Nanobody mutations against ribosomal protein bS6

Target, small ribosomal subunit protein bS6 from Synergistota: MRPYEMLVLMSAELEDHKEEIEKIEEVLTGLEGEIVKTDAWGRKRLAYPIDKKTEGFYALFTFKLSPDQLGELNRVLGLRPNVYRQMVIRLDEK

Starting nanobody, numbered sequentially along the chain: QVQLVESGGGLVQAGGSLRLSCAASGSISSDYAAGWYRQAPGKQRELVAAIDSDDWIAYADSVKGRFTLSRDNAKNTVYLQMNSLKPEDTAVYYCNVWDDDAYWGQGTQVTVSS

Every structure and binding outcome below is a prediction, with no experimental measurement behind it.

1. The predicted effect of A50Y/A102R on binding was strongly detrimental. In the starting nanobody, Ala50 in CDR2 lay against target Met87, and Ala102 in CDR3 against target Arg90. The variant could not be placed reliably on the target. Tyrosine may have crowded the methionine, or the arginines may have repelled each other, but neither mutation was tested alone. The starting nanobody remained the parent sequence.

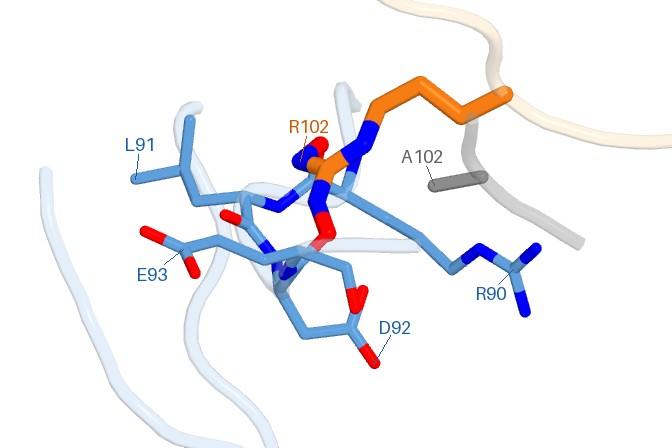
A102R beside target Arg90, Leu91, Asp92 and Glu93, with the old side chain gray, the new one orange and target residues blue. The close-ups each come from a single predicted structure, whose polar contacts are dashed; the text counts only contacts that most of the models share.

2. Engineering in W56Y/W98Y gave the target a much looser predicted partner. Binder Trp56 in CDR2 had covered target Leu7, Leu9, Tyr58 and Arg85 through Met87. Binder Trp98 in CDR3 had contacted target Met87, Ile89 and Arg90 and hydrogen-bonded to the Val88 backbone. No dependable complex emerged, suggesting that a smaller aromatic ring was inadequate at one or both sites. The pair was dropped.

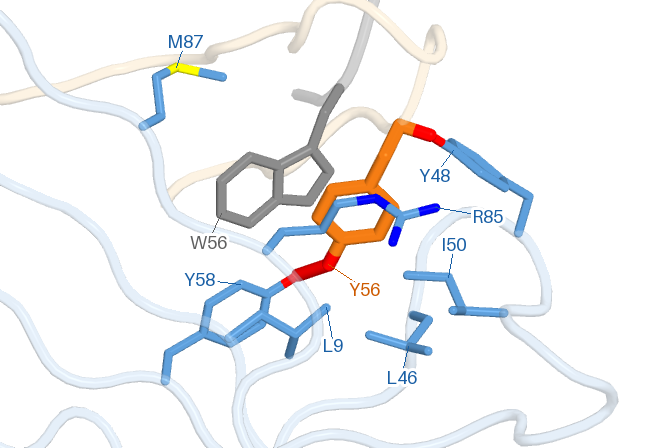
W56Y among target residues including Leu9, Tyr48, Tyr58, Arg85 and Met87.

3. With W56L/W98R in place, predicted binding fell sharply. The same tryptophans were removed, and again the binding geometry was uncertain. Leucine offers less surface than an indole, while arginine would bring positive charge near target Arg90. Either could have contributed, and the parent sequence was retained.

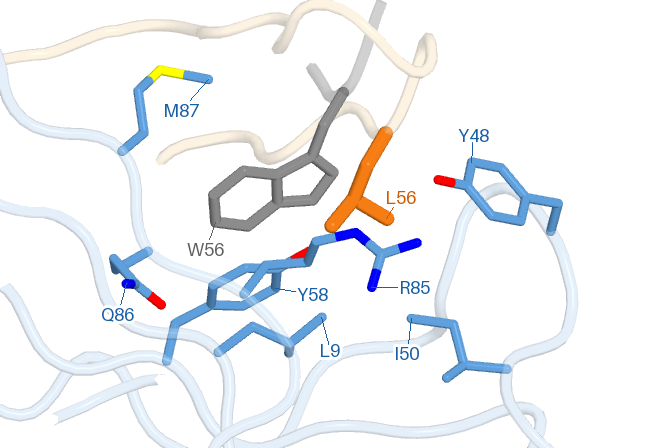
W56L with target Leu9, Tyr58 and Arg85 through Met87.

4. For D52H/W98F, the computed consequence for complex formation was a large loss. Binder Asp52 in CDR2 and Trp98 had both rested on target Met87. Phenylalanine lacks the hydrogen-bond donor of the indole, and histidine replaces a small acid with a ring, but without a trustworthy model the cause stayed unresolved. Neither mutation was kept.

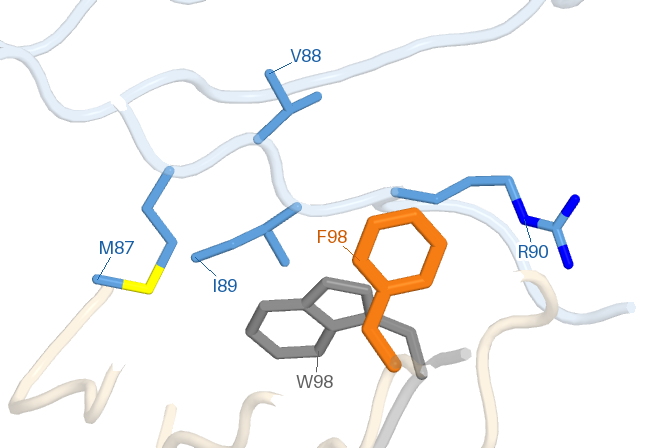
W98F alongside target Met87, Val88, Ile89 and Arg90.

5. Predicted affinity following D101G turned out higher. This CDR3 position only grazed target Arg90 before, and Arg90 and Lys94 afterward. Its neighbors, however, newly engaged target Lys94: binder Asp100 through a salt bridge, Ala102 through a backbone hydrogen bond and Tyr103 through packing. The flexibility of glycine may have let the loop settle differently. This variant became the parent sequence.

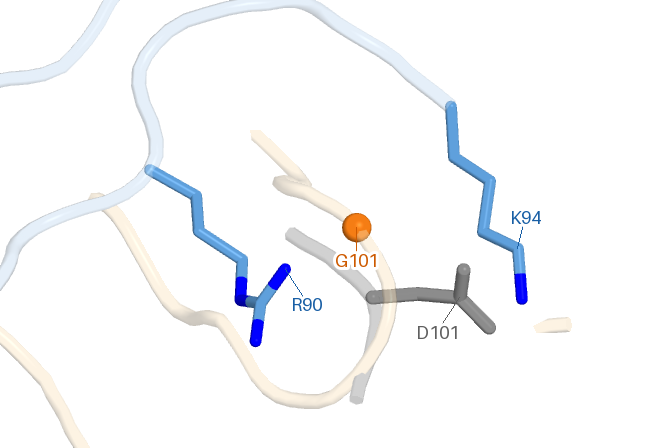
D101G with target Arg90 and Lys94.

6. The effect of D100E/A102Y on modelled binding was severely detrimental. Binder Glu100 lost the salt bridge to target Lys94 and found no stable replacement. Binder Tyr102 still met target Arg90, but gave up alanine's contact with Leu91 and backbone hydrogen bonds to Asp92 and Lys94. Binder Ala60, Tyr103 and Trp104 also lost interactions, suggesting that the larger side chains had displaced the loop. The variant was discarded.

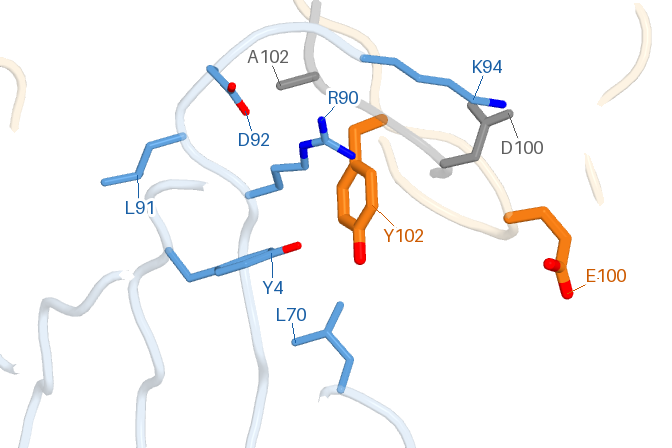
D100E/A102Y near target Arg90, Leu91, Asp92 and Lys94.

7. Once A58G/W98T was introduced, the nanobody was predicted to be a tighter partner. Binder Thr98 kept contact with target Ile89 and Arg90, released Met87, and hydrogen-bonded to the backbone of Arg90 instead of Val88. In CDR2, Gly58 largely gave up alanine's contact with target Leu7, while binder Trp56 reached target Val8, and both Trp56 and the Ile57 backbone gained hydrogen bonds to target Tyr58. Closer seating of CDR2 may have outweighed contacts lost at target Lys44 and Lys94. Both mutations entered the parent sequence, their separate contributions unknown.

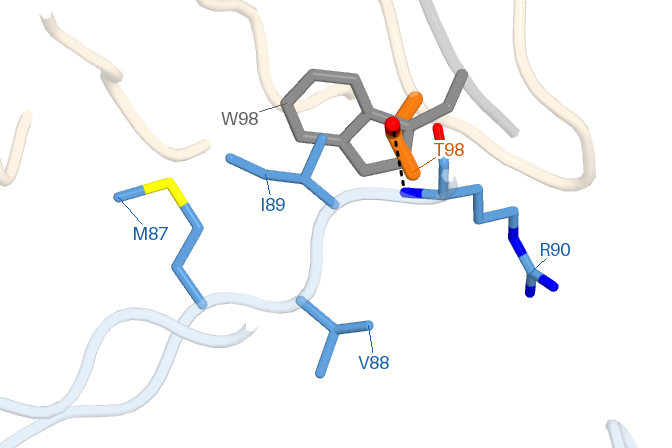
W98T beside the target stretch from Met87 to Arg90.

8. With D55P/A102R present, computed binding dropped steeply. Binder Asp55 in CDR2 had only brushed target Tyr48, whereas Pro55 made a backbone hydrogen bond to it. Binder Arg102 added a salt bridge to target Asp92 and hydrogen bonds to the Asp92 and Glu93 backbones, and binder Asp54 paired with target Arg85. These apparent gains did not explain the result. The parent sequence stood.

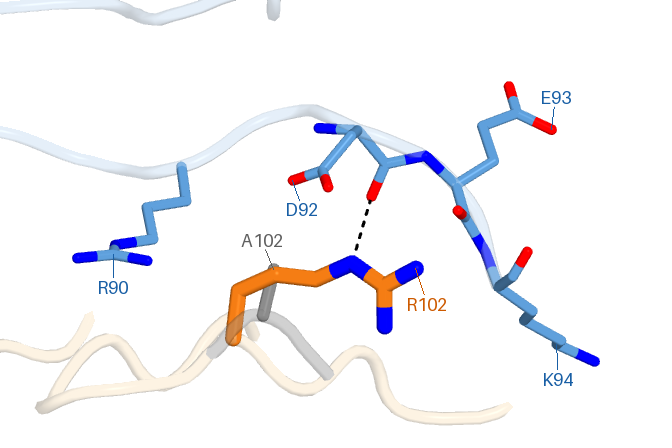
A102R with target Arg90, Asp92, Glu93 and Lys94.

9. T98S made essentially no difference to predicted complex formation. Serine preserved the contacts with target Ile89 and Arg90 and the hydrogen bond to the Arg90 backbone, although binder Asp100 lost its own bond to that arginine. The threonine methyl group therefore seemed dispensable. Thr98 was retained.

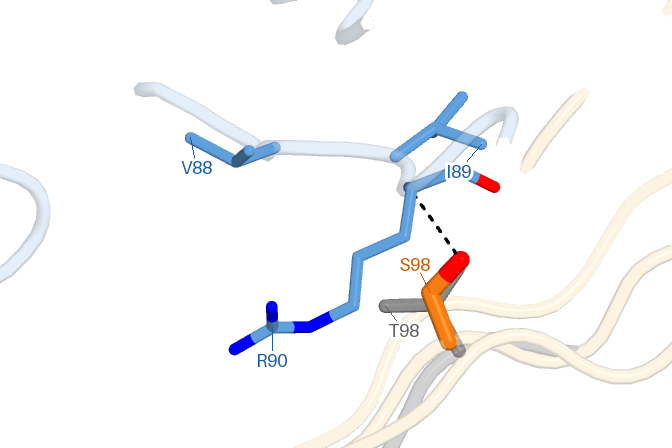
T98S next to target Val88, Ile89 and Arg90.

10. Computed affinity following T98L turned out far lower, and no reliable bound arrangement was found. Leucine is branched, larger than threonine and without a hydroxyl, so it probably suited the polar backbone of target Arg90 poorly. Size alone seemed an incomplete explanation, since a hydrogen-bonding tryptophan had been accommodated earlier. The mutation was rejected.

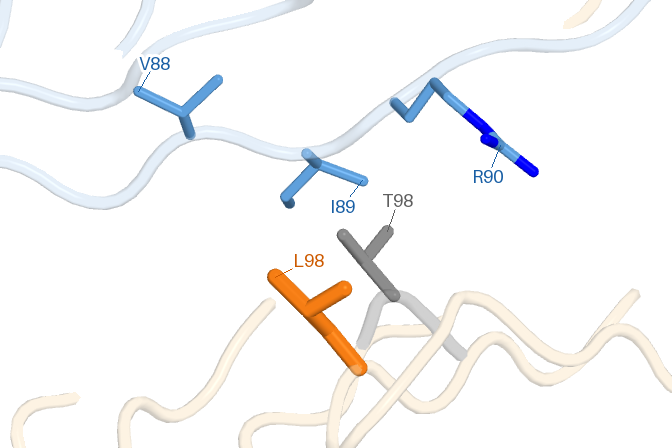
T98L with target Val88 through Arg90.

11. The predicted effect of G101E on binding was neutral. Glutamate, like glycine, made only marginal contact with target Arg90. Tolerance of an acid here suggested that the earlier benefit of D101G was not simply removal of charge, and that glycine was not essential in this background. Gly101 stayed.

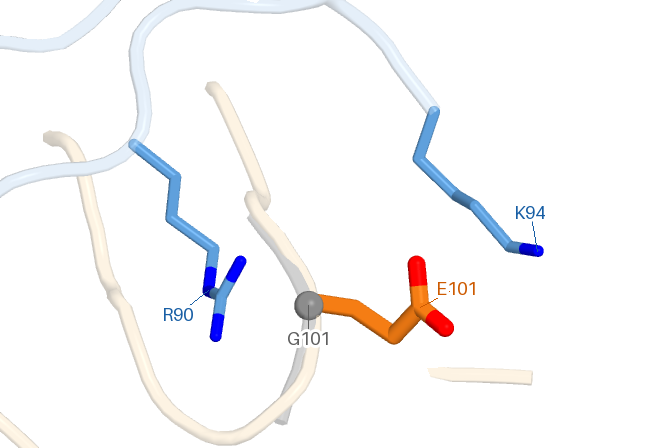
G101E near target Arg90 and Lys94.

12. Building in A33T/D55L gave the target a tighter predicted partner. Binder Thr33 in CDR1 lay against target Met87 as alanine had, and Leu55 remained at the fringe of target Tyr48. The new contact was elsewhere, between binder Asn96 in CDR3 and target Ile89. A subtle improvement in fit was plausible, but the contacts did not identify which mutation mattered. The pair was carried into the parent sequence.

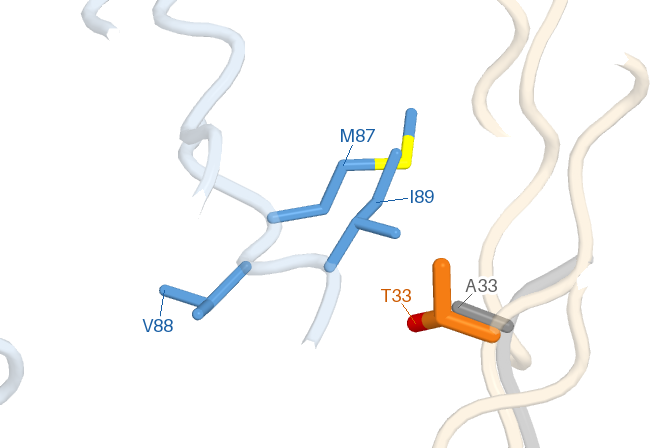
A33T beside target Met87, Val88 and Ile89.

13. With D54F/N96L in place, modelled binding fell heavily. Binder Phe54 in CDR2 preserved the backbone hydrogen bond to target Tyr48. Binder Leu96 still touched target Ile89 but lost asparagine's hydrogen bond to the Arg90 backbone, and binder Thr98 lost its hold on that arginine too. This pointed toward disrupted polar contacts in CDR3, although a cost from D54F could not be excluded. Both were dropped.

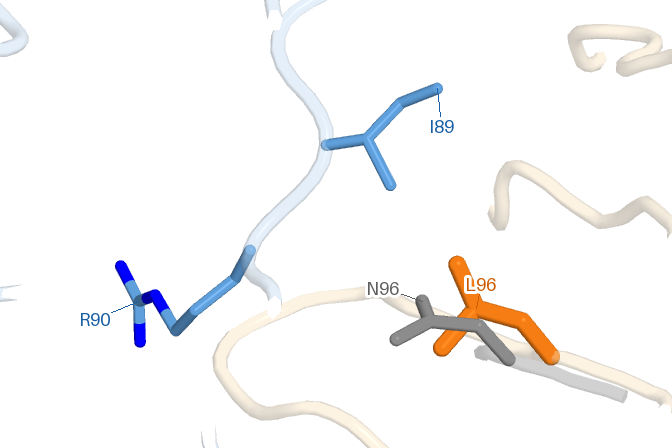
N96L with target Ile89 and Arg90.

14. For G101I, the consequence for predicted complex formation was negligible. Isoleucine scarcely reached target Arg90, consistent with a peripheral position. Elsewhere, binder Leu55 gained a backbone hydrogen bond to target Tyr48, while binder Asn96 slipped off target Ile89. The parent sequence was unchanged.

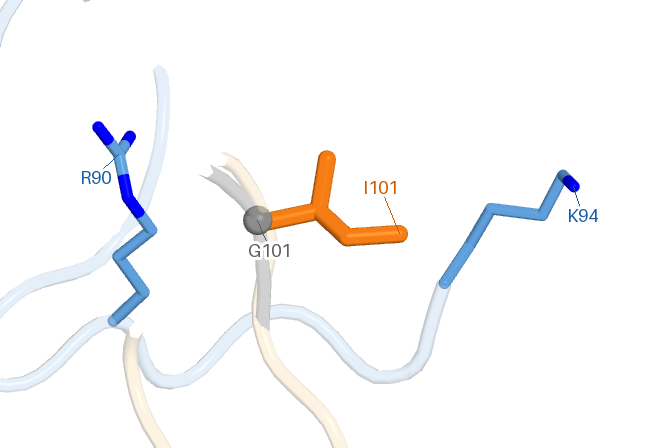
G101I alongside target Arg90 and Lys94.

15. Predicted affinity after T98H/D100E was much lower. Binder His98 still leaned on target Arg90 but lost the hydrogen bond to its backbone and the contact with Ile89. Binder Glu100 lost the backbone hydrogen bond to target Arg90, and Asn96 no longer packed against target Ile89. Larger residues may have pushed CDR3 away from this strand. The variant was set aside.

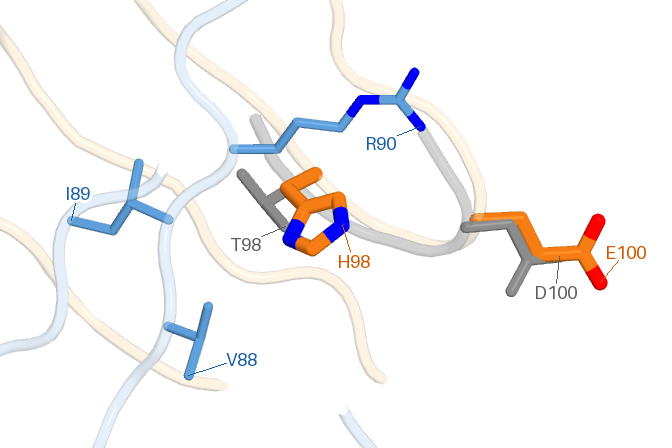
T98H/D100E near target Val88, Ile89 and Arg90.

16. The effect of A50P on computed binding was about neutral. Proline extended this CDR2 position's contact from target Met87 to Leu7 and Ile89, a nonpolar patch suited to its compact ring. Binder Thr33, Asn96 and Asp100 lost interactions with target Met87, Ile89 and Arg90, respectively, perhaps cancelling the gain. Ala50 was kept.

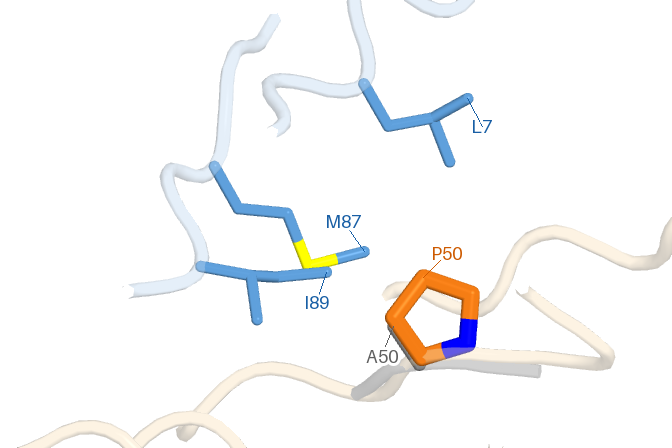
A50P among target Leu7, Met87 and Ile89.

17. When D52L was engineered in, the nanobody became a far looser partner in the prediction. Leucine rested on target Met87 just as aspartate had, and no other contact changed, so the contacts left the loss unexplained. A hydrophobic neighbor was evidently no guarantee that a hydrophobic replacement would help. Asp52 remained.

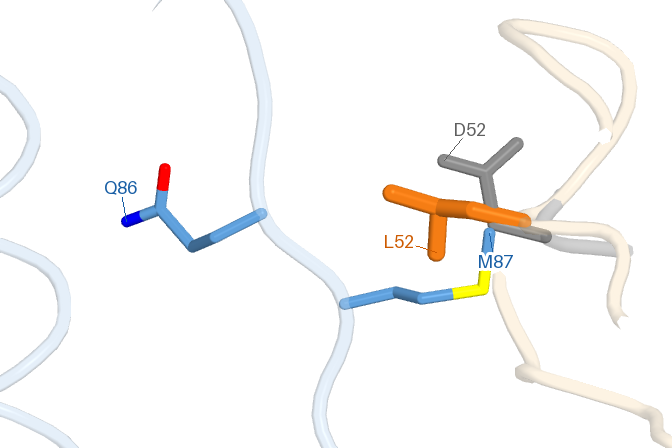
D52L beside target Gln86 and Met87.

18. With L55N/D99N in place, predicted binding stayed level. Binder Asn55 was as loosely associated with target Tyr48 as leucine had been, suggesting that this position did not require hydrophobicity. In CDR3, Asn99 gained a backbone hydrogen bond to target Arg90 without evident overall benefit. The parent sequence was retained.

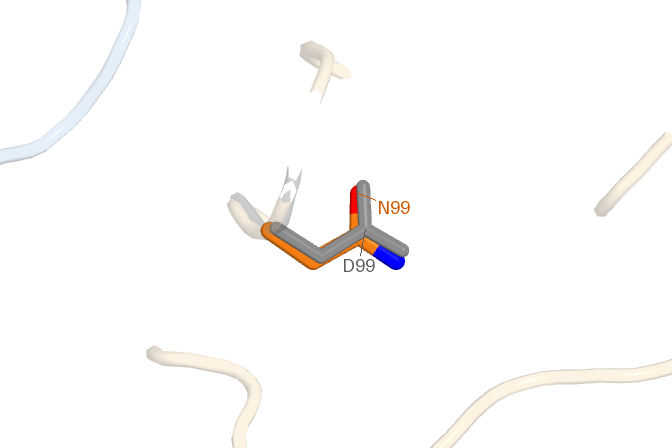
D99N, with no target residue near enough to be drawn.

19. The modelled consequence of D54P/L55F for complex formation was a large loss. Binder Phe55 packed against target Tyr48, but Pro54 lost the backbone hydrogen bond to that residue. Binder Trp56 lost its contact with target Val8 and its hydrogen bond to Tyr58, and binder Asp100 its bond to target Arg90, although framework Tyr37 gained packing on target Glu5. Proline's constrained backbone may have distorted CDR2, but its effect was not isolated. Neither mutation was adopted.

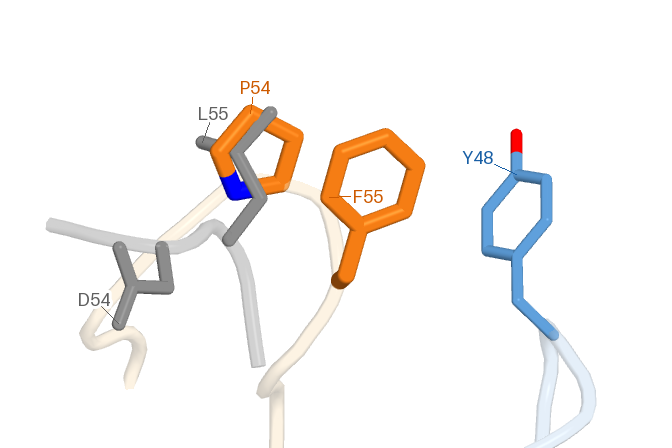
D54P/L55F with target Tyr48.

The best design was variant 12, which carried A33T/D55L/A58G/W98T/D101G. Its interface was modelled with confidence, and its predicted binding was far better than that of the starting nanobody.

Final sequence: QVQLVESGGGLVQAGGSLRLSCAASGSISSDYTAGWYRQAPGKQRELVAAIDSDLWIGYADSVKGRFTLSRDNAKNTVYLQMNSLKPEDTAVYYCNVTDDGAYWGQGTQVTVSS

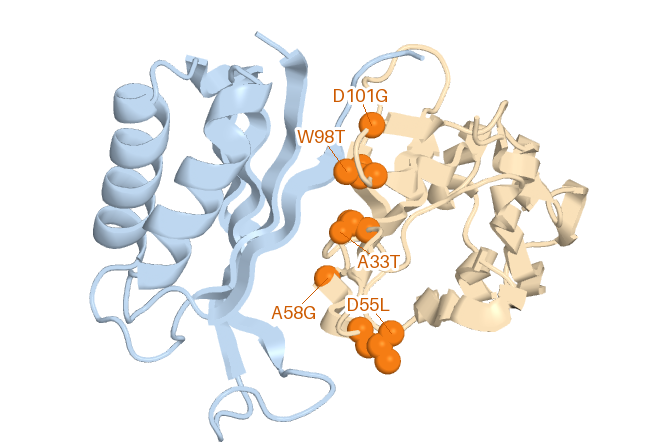
The whole final complex, with the target pale blue, the binder pale orange and side chains that differ from the start as orange spheres.

Taken together, the predictions favored a binder that covered the target's hydrophobic strand surface and hydrogen-bonded along its margins. Binder Trp56 made the broadest contact, spanning target Leu7 through Leu9, Tyr58 and Arg85 through Met87, although it was only ever replaced together with Trp98. Around target Met87, the preferred binder residues were compact: threonine at 33, alanine or proline at 50, and aspartate at 52. Binder Gly58 accompanied closer CDR2 contacts, and the backbones of Asp54 and Ile57 bonded to target Tyr48 and Tyr58. Framework Tyr37, Leu47 and Trp104 covered target Trp41, Ile89 and Leu91, and Asp61 paired with target Lys44, but these were never varied.

In CDR3, the predictions favored asparagine at 96 and a small hydroxyl side chain at 98, both bonding to the backbone of target Arg90, with aspartate at 100 and alanine at 102. Binder position 101 accepted glycine, glutamate or isoleucine, and position 55 in CDR2 leucine or asparagine. The clearest substitutions to avoid were leucine at 52 or 98. Bulky residues at 50 or 102, glutamate at 100, leucine at 96 and proline at 54 or 55 were also disfavored, on the weaker evidence of paired mutations. Added contacts alone did not reliably improve predicted binding.